Side-chain swaps in a minibinder against a bacterial DUF488 domain-containing protein

Target: MQSIAMIRIKRTYDPPARTDGRRFLVERLWPRGVKKEEMEMHAWIKEVAPSTPLRQWYGHEPERWPEFRRRYEKELSENEAAWAPILEAARKGPITLLFSARDTERNSAVVLRDFLERRVSRTKRIETKASRRGSSSAVHARGRTAMVSKGHHSARH

Starting binder, 65 residues: MEDVDFDNEENKPLVVDVIEYIYQMYEDIFPTYKEAREFFEKVVKKNEELRIFFAKEVYKGYQGQ

Structure prediction before any mutation:
Amino acid sequence: MQSIAMIRIKRTYDPPARTDGRRFLVERLWPRGVKKEEMEMHAWIKEVAPSTPLRQWYGHEPERWPEFRRRYEKELSENEAAWAPILEAARKGPITLLFSARDTERNSAVVLRDFLERRVSRTKRIETKASRRGSSSAVHARGRTAMVSKGHHSARH
Amino acid sequence: MEDVDFDNEENKPLVVDVIEYIYQMYEDIFPTYKEAREFFEKVVKKNEELRIFFAKEVYKGYQGQ
């Protein structure tokens, strides 16, 4: 079964898999000990990471997790330019958000995934009125936010 | 790399990233973020060689290295 809306999260230290789809690094810093040629990523979008003041305030305190999630969601809502390319990719096929945090359950990638999943579902209804595929001309950024060749089908797996 | 003034407000993002780096990489020594921050404040900030070392590691992280 294929899930076009599936957004996965994965630690940067875990092996890539062909089911990852397009892989986005959403950390501010490059992960320690991982070479660029080994990352197998589509893009590094560090602008989507939580702000410095928010990260400093959070301090990885579990008690602060619910408020961190709320504040980071607010930052994301005000920073569409950073995550728009990720959302567009998620609508076209599977994607994976890569993170390096020690806590795999309470990190920014978890929040970002949940945030994007809600938005992937929202836009399906808006296009119903214009189902005129014969005359439509899609004007879109020709992959400027995605620097990876689209012609490669990942036939390797 | 030259020494870094961690008390300079321009370096606030670097300071936060250095503490995060310490927390991430020295899990066996600093199980909590608070402990990593205290190590930064009490040891790293006061030692020129450590200031330079950790700043270099974070700058590598900014550059994808």
């Amino acid at each position: 079964m294929q899930s076009i809306a599936m957004i996965r999260i994965k630690r940067t230290y875990d092996p890539p898999a062909r089911t990852d789809g397009r892989r986005f690094l959403v950390e501010r810093l490059w992960p320690r000990g991982v070479k660029k040629e080994e990352m197998e990523m589509h893009a590094w979008i560090k602008e989507v990471a939580p702000s410095t003041p928010l990260r400093q305030w959070y301090g990885h305190e579990p008690e602060r997790w619910p408020e961190f999630r709320r504040r980071y969601e607010k930052e994301l809502s005000e920073n569409e330019a950073a995550w728009a390319p990720i959302l567009e990719a998620a609508r076209k096929g599977p994607i994976t958000l890569l993170f390096s945090a020690r806590d795999t359950e309470r990190n920014s990638a978890v929040v970002l995934r949940d945030f994007l999943e809600r938005r992937v579902s929202r836009t399906k209804r808006i296009e119903t009125k214009a189902s005129r595929r014969g005359s439509s001309s899609a004007v879109h950024a020709r992959g400027r936010t995605a620097m990876v060749s689209k012609g490669h089908h990942s036939a390797r797996h | 790399m030259e020494d870094v003034d961690f008390d300079n407000e321009e370096n606030k993002p670097l300071v936060v990233d250095v503490i995060e780096y310490i927390y991430q990489m020295y899990e066996d020594i600093f199980p909590t973020y608070k402990e990593a921050r205290e190590f930064f404040e009490k040891v790293v900030k006061k030692n020129e060689e450590l200031r330079i070392f950790f700043a270099k590691e974070v700058y590598k992280g900014y550059q994808g290295q």

Binder helix 1 lay against the target's Arg28, Leu29, Arg32, Thr52, Arg55, Gln56 and His60. Its end and the next loop met the target's Arg102, while helix 3 and the tail ran along target residues Leu29, Trp30 and Lys46. All structures and outcomes here came from a prediction model, not measurement, and real binding may differ.

Each design was built on and compared with the best so far, the incumbent. Swapped residues are always the binder's, and the partners they touch are the target's.

Design 1. Q24M+P31D+G61V. Gln24 grazed Ser100, Ala101 and Arg102, while the backbones of Pro31 and Gly61 hydrogen-bonded to Arg102 and Trp30, respectively. The design was predicted to bind worse. Met24 packed more closely and Val61 reached Leu29, Trp30 and Arg32, but Asp31 lost the Arg102 bond. The binder's Lys60 also approached Arg32, so like-charge repulsion may have added to the cost.

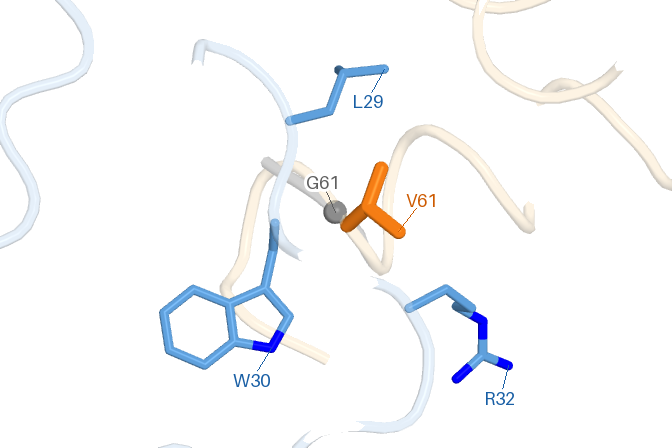
G61V, with the old residue gray, the new one orange, and target Leu29, Trp30 and Arg32 blue. Each close-up shows one of several predicted models, with close polar atoms joined by dashes; a bond that most other predictions lack is treated as absent in the text.

Design 2. Q24E+V43D. Gln24 only skimmed the Ser100 to Arg102 loop, and Val43 in helix 2 had no steady partner. The pair was predicted to weaken binding greatly. Glu24 packed on Ala101 and Arg102 and bonded to the latter's backbone, while the binder's Phe30 lost its backbone bond to Arg102. That trade hardly explained so large a drop.

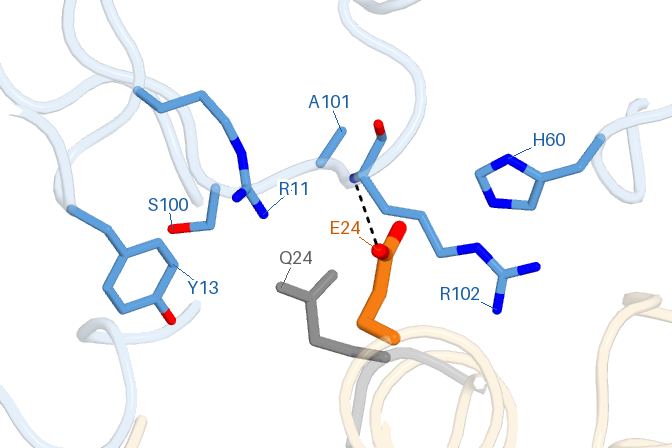
Q24E near target His60, Ser100, Ala101 and Arg102.

Design 3. E48P+G61A+G64L. Glu48 had no steady contact, Gly61 bonded to Trp30's backbone, and Gly64 in the tail brushed Trp30, Lys36 and Trp44. The set was predicted to be neutral and was not kept. Ala61 added packing on Leu29, and Leu64 on both tryptophans. Those gains may have been offset by a proline in helix 3, or by the binder's Tyr21 leaving Arg32.

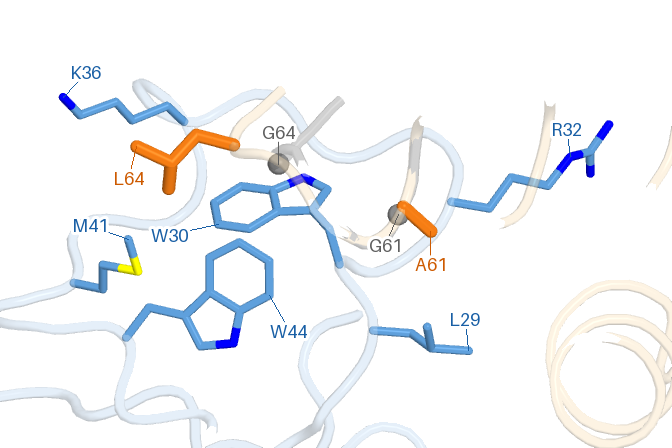
G61A and G64L with target Leu29, Trp30 and Trp44.

Design 4. L50K+G64K. Leu50 in helix 3 had no steady partner, and Gly64 had no side chain to offer nearby Trp30, Lys36 and Trp44. This design outperformed in silico and became the incumbent. Lys64 packed against all three plus Met41, and the binder's Gln65 settled on Trp30. Lysine's long chain and positive tip suit tryptophan rings, which made it the likelier contributor, although Lys50, still without contacts, was never tested separately.

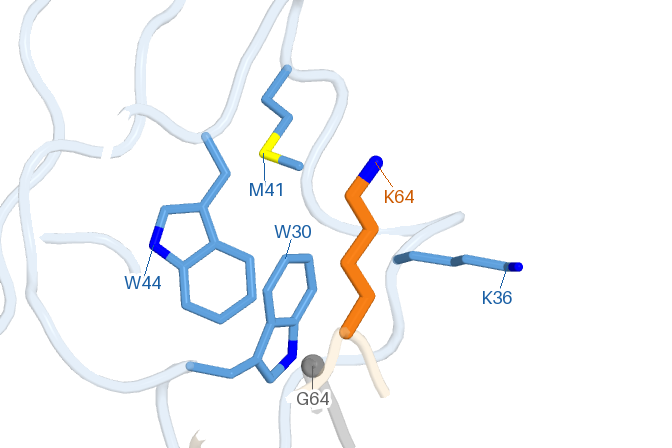
G64K among target Trp30, Lys36, Met41 and Trp44.

Design 5. Y23L+Q65K. Tyr23 packed on His60 and Arg102 and bonded to Arg102 through its backbone, while Gln65 rested on Trp30. The modelled interface deteriorated sharply. Leu23 retained only His60, the binder's Pro31 lost its Arg102 bond, and Lys65 traded Trp30 for a backbone bond with Lys36. Leucine may have been too short to bridge what the aromatic ring had spanned.

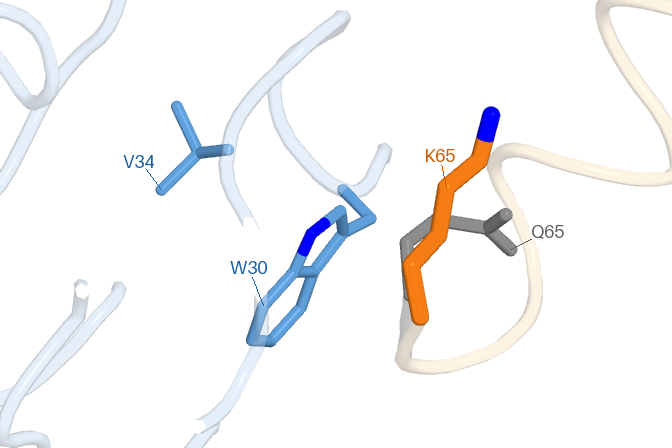
Q65K beside target Trp30 and Val34.

Design 6. P13A+E27G+K64G. Pro13 grazed Arg28 and Thr52, Glu27 formed a salt bridge with Arg102, and Lys64 lay against Trp30, Lys36, Met41 and Trp44. Binding was predicted to be much worse. Ala13 packed on Thr52, but Gly27 gave up the salt bridge and Gly64 had no steady contact. The binder shifted, losing its backbone bonds to Trp30 and Lys46, which suggested that Lys64 had helped hold that end in place.

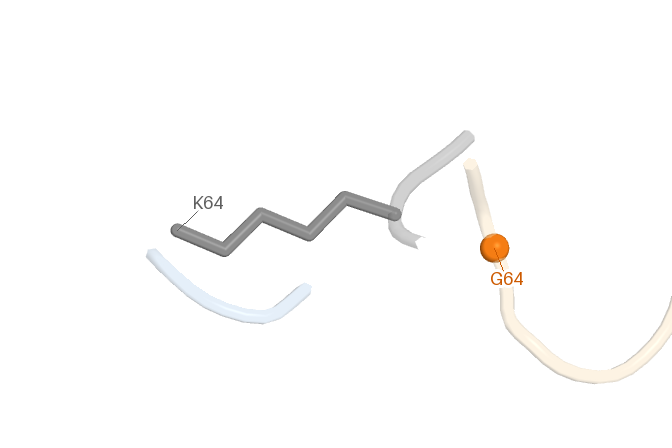
K64G, with the old binder laid onto the new pose and no target residue near enough to draw.

Design 7. K12R+V16S. Lys12 leaned on Gln56, and Val16 nestled among Thr52, Arg55 and Gln56. The swaps were predicted to be strongly deleterious. The binder moved, Arg12 found no steady partner, and Ser16 kept only Gln56. A small polar side chain probably could not replace valine's nonpolar packing against this target helix.

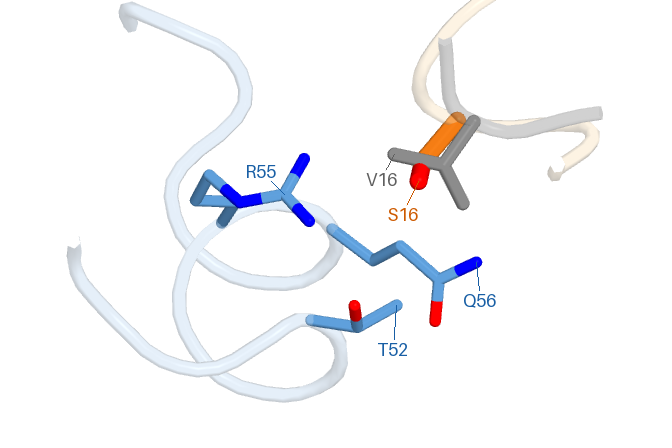
V16S by target Thr52, Arg55 and Gln56, with the old binder laid onto the new pose.

Design 8. M25Q+E27G+G61S. Met25 packed on Arg32, Glu27 paired with Arg102, and Gly61 made its backbone bond with Trp30. The design underperformed badly in silico. Gln25 stayed on Arg32, the salt bridge went, and Ser61 packed on Leu29 and Trp30, bonding to the latter's backbone. The binder shifted and lost its Lys46 bond and Met41 contact, perhaps because serine disturbed the fit at the end of helix 3.

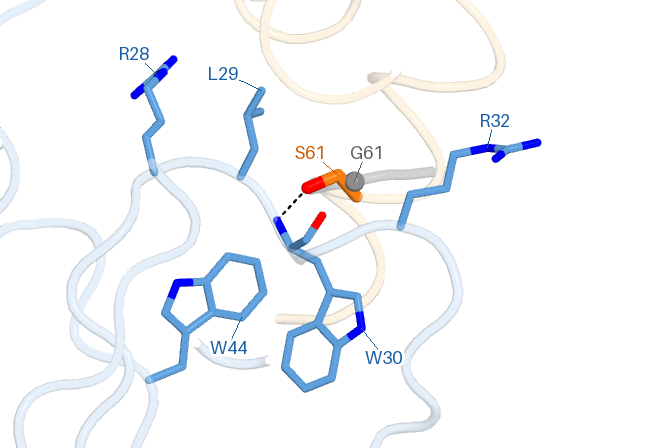
G61S near target Leu29, Trp30 and Arg32.

Design 9. Y23W+Q65F. Tyr23 spanned His60 and Arg102, and Gln65 touched Trp30. These swaps were predicted to weaken binding substantially. Yet Trp23 preserved the tyrosine's contacts, and Phe65 kept Trp30 while adding Lys36. The contacts did not explain the result.

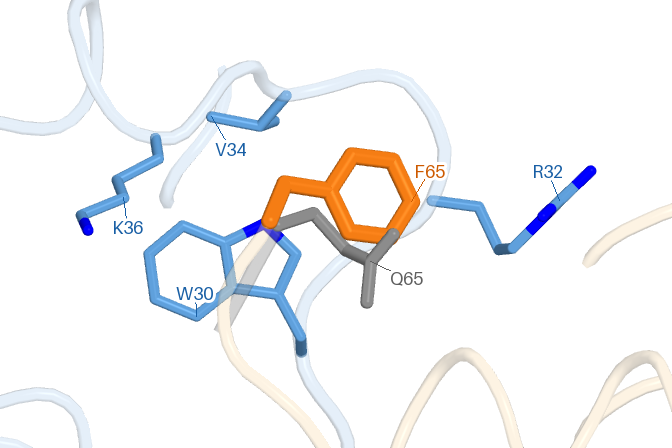
Q65F with target Trp30, Val34 and Lys36.

Design 10. E20Q+Y62H. Glu20 packed on and hydrogen-bonded to His60, while Tyr62 packed on Leu29 and bonded to Lys46 through its backbone. The design was predicted to bind far worse, and the model could not place it reliably. Losing an acid at this basic site, or shrinking the ring on Leu29, could each have contributed.

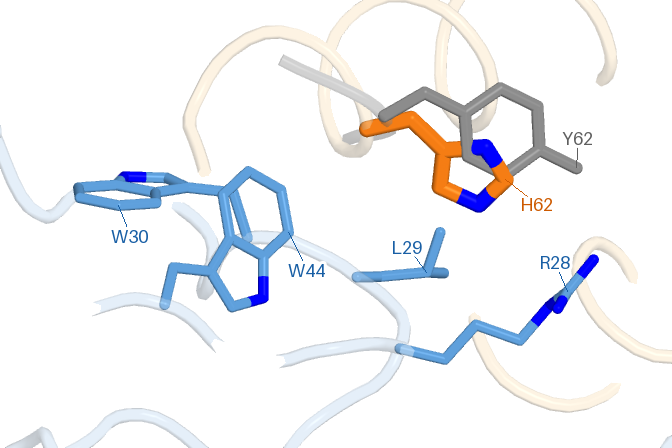
Y62H near target Arg28, Leu29, Trp30 and Trp44, with the variant laid onto the earlier pose.

Design 11. K12N+F30I+Y62F. Lys12 touched Gln56, Phe30 skimmed Arg102, and Tyr62 engaged Leu29 and Lys46. The modelled interface deteriorated severely. Ile30 gained a backbone bond to Arg102, but Asn12 only grazed Thr52 and Phe62 moved over to Arg28. The shifted binder lost its backbone bonds to Lys46 and Trp30, hinting that tyrosine's hydroxyl had helped position helix 3.

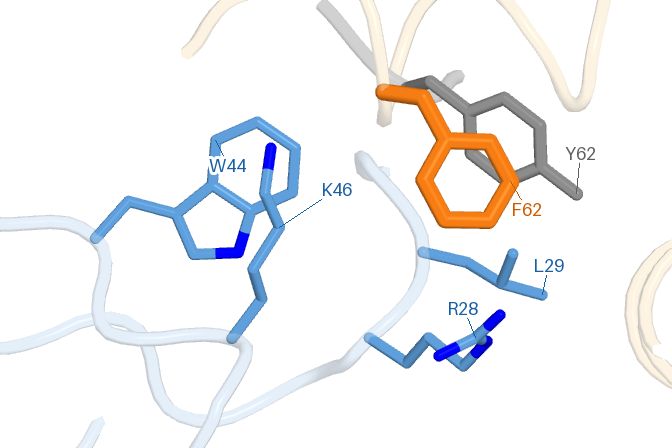
Y62F among target Arg28, Leu29, Trp44 and Lys46.

Design 12. Q24E+M25E+V43D. Gln24 now packed on Arg102, Met25 lay on Arg32, and Val43 had no steady partner. The combination was predicted to strengthen binding and became the incumbent. In an adjusted pose, Glu24 packed on Ala101 and Arg102 and bonded to Arg102's backbone, Glu25 stayed on Arg32, and Asp43 remained uninvolved. Added negative charge plausibly suited the arginines. However, Q24E+V43D had fared poorly in design 2, so M25E, the inherited L50K+G64K, or both apparently made the difference.

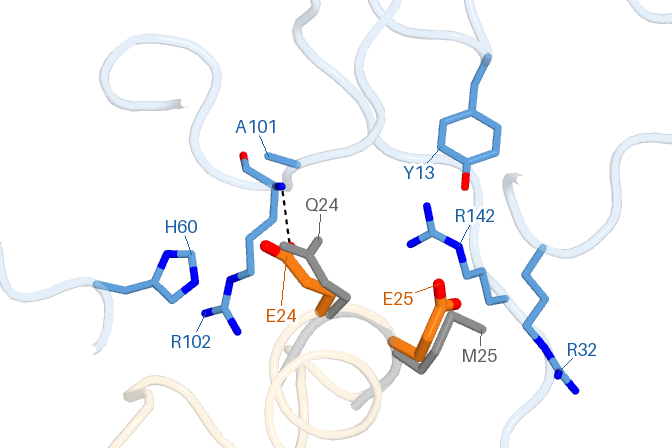
Q24E and M25E near target Arg32, Ala101 and Arg102, with the old binder laid onto the new pose.

Design 13. E27N+F30M+E49M. Glu27 held the Arg102 salt bridge, Phe30's backbone bonded to the same arginine, and Glu49 had no steady contact. The set was predicted to be highly deleterious. No dependable pose emerged, so the cause was unclear, though replacing Phe30 might have reshaped the loop facing Arg102.

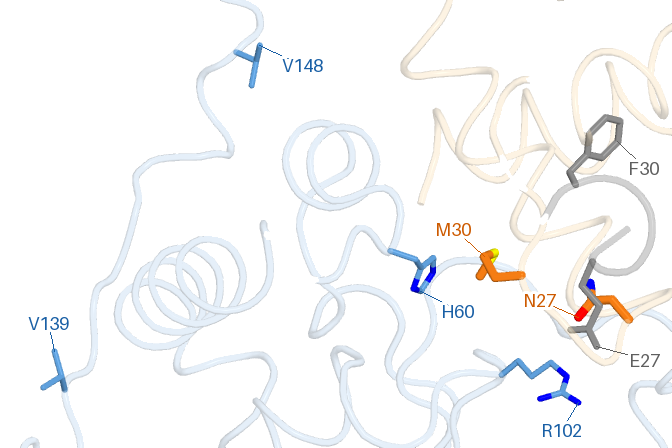
E27N and F30M with target His60 and Arg102.

Design 14. Y23R+Y33Q+Q63A. Tyr23 covered His60 and Arg102, Tyr33 in helix 2 covered Gly59 and His60, and Gln63 brushed Trp30 and Trp44. The design underperformed heavily in silico, with its placement left uncertain. Both rings around His60 were gone, and Arg23 would have brought positive charge toward Arg102, either of which could have hurt.

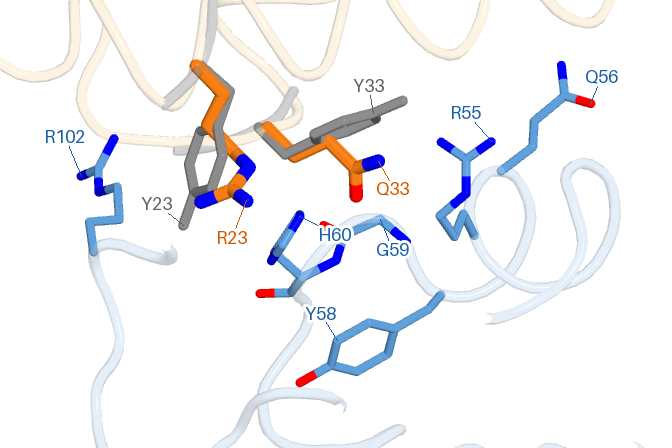
Y23R and Y33Q near target Gly59, His60 and Arg102, with the variant laid onto the earlier pose.

Design 15. Y21F+E24S+K34N. Tyr21 packed on Arg32, Glu24 engaged Ala101 and Arg102, and Lys34 had no steady partner. Binding was predicted to be much weaker. The binder shifted, with Phe21 still on Arg32 and Asn34 uninvolved, while Ser24 barely reached Arg102. Serine was probably too short to stand in for glutamate.

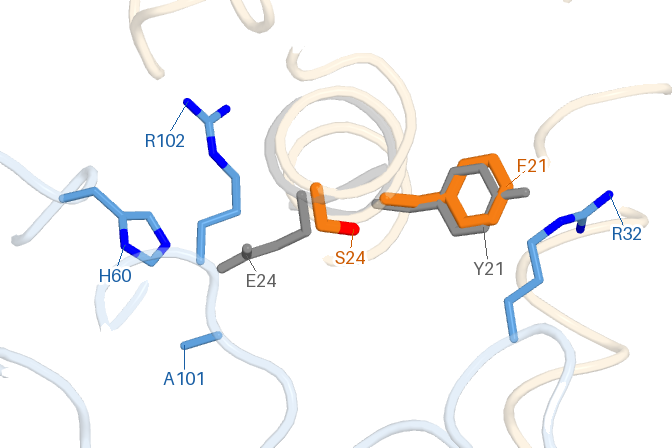
E24S and Y21F with target Arg32, Ala101 and Arg102.

Design 16. F39Y+F54W+Q63R. Neither Phe39 nor Phe54 steadily touched the target, and Gln63 grazed Trp30 and Trp44. The modelled interface deteriorated markedly. Tyr39 and Arg63 added no contacts, but Trp54 reached Arg32. As the binder moved, its Tyr21 gained Leu29 and Trp30, while its Glu24 and Glu25 lost Arg102 and Arg32. The bulkier ring at 54 may have displaced the better arrangement.

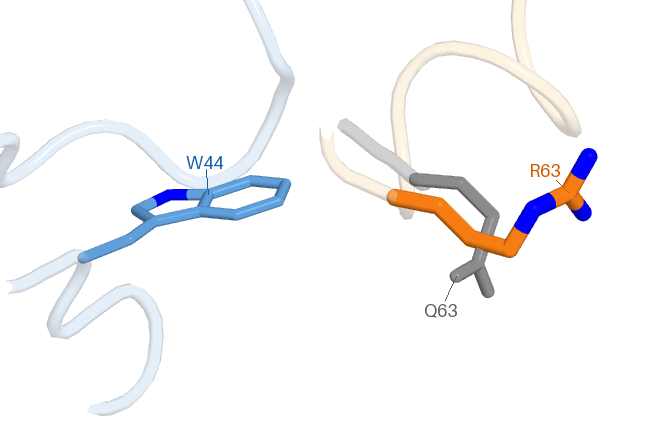
Q63R beside target Trp44.

Design 17. E24L+K50A+F54L. Glu24 packed on Ala101 and bonded to Arg102's backbone, whereas Lys50 and Phe54 lacked steady partners. The design was predicted to bind far worse and yielded no trustworthy pose. Leucine could not make glutamate's hydrogen bond, and trimming Phe54 may have loosened the binder's own packing.

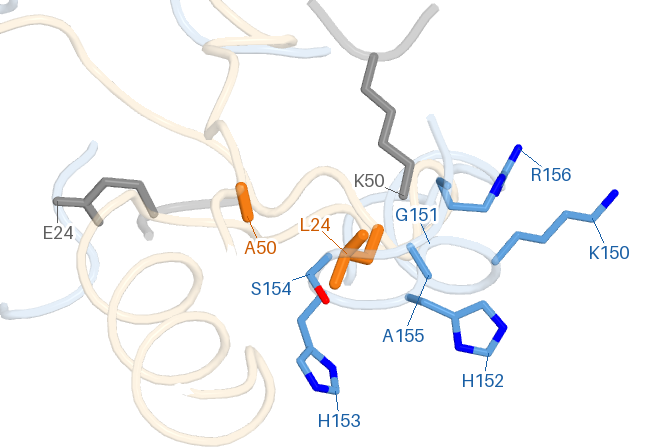
E24L and K50A with target residues Lys150 to Arg156, the variant laid onto the earlier pose.

Design 18. V16Y+Y26M+Y33T. Val16 sat against Thr52, Arg55 and Gln56, Tyr26 had no steady contact, and Tyr33 lay on Gly59 and His60. The swaps were predicted to weaken binding drastically, and the model found no convincing way to seat the binder. Tyrosine may have overfilled valine's spot, while threonine offered no ring to lay over Gly59.

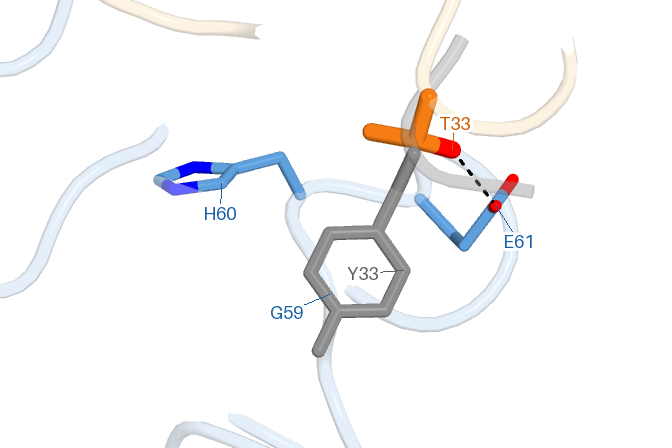
Y33T near target Gly59, His60 and Glu61.

Design 19. P13A+E27G+G61A. Pro13 grazed Thr52, Glu27 paired with Arg102, and Gly61 bonded to Trp30's backbone. The set was predicted to be beneficial and became the incumbent. In a shifted pose, Ala61 kept that bond and packed on Leu29, while Ala13 and Gly27 only brushed the target. The gain came despite losing the Glu27 salt bridge, another between the binder's Glu57 and Arg32, and the bond from its Phe30 to Arg102. Alanine favors helices and may have helped at 13 and 61, but no swap was isolated. P13A+E27G had also appeared in design 6, which pointed further toward K64G as the problem there.

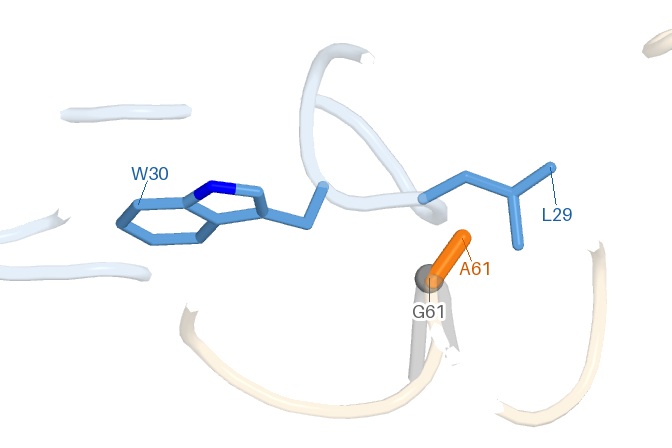
G61A against target Leu29 and Trp30.

Design 19 was the best overall, carrying P13A+Q24E+M25E+E27G+V43D+L50K+G61A+G64K. It was predicted to bind far better than the start, with a confidently modelled interface.

Final binder: MEDVDFDNEENKALVVDVIEYIYEEYGDIFPTYKEAREFFEKDVKKNEEKRIFFAKEVYKAYQKQ

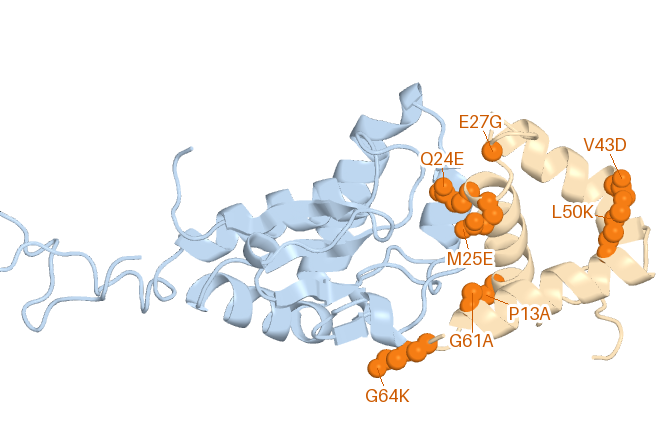
The final complex, with the target pale blue, the binder pale orange, and side chains that differ from the start as orange spheres.

For this arginine-rich site, the predictions favored an acidic helix 1: Asp17 paired with the target's Arg28 and Arg55, Glu20 bonded to His60, Glu24 reaching the backbone of Arg102, and Glu25 alongside Tyr21 at Arg32. The Glu27 salt bridge was dispensable in the final context. They also favored a compact nonpolar Val16 against Thr52, Arg55 and Gln56, and tyrosines at 23 and 33 around His60.

At the other end, the favored binder had a small Ala61 and an aromatic Tyr62 on Leu29, backbone bonds to Trp30 and Lys46, and a long Lys64 against Trp30, Lys36, Met41 and Trp44, with Gln65 also on Trp30.

The predictions argued against serine or tyrosine at 16, serine or leucine at 24, valine or serine at 61, reverting Lys64 to glycine, and replacing Glu20, Phe54 or the interface tyrosines. Every swap came with others, so these preferences remain inferences from combinations, and added contacts alone did not reliably improve predicted binding.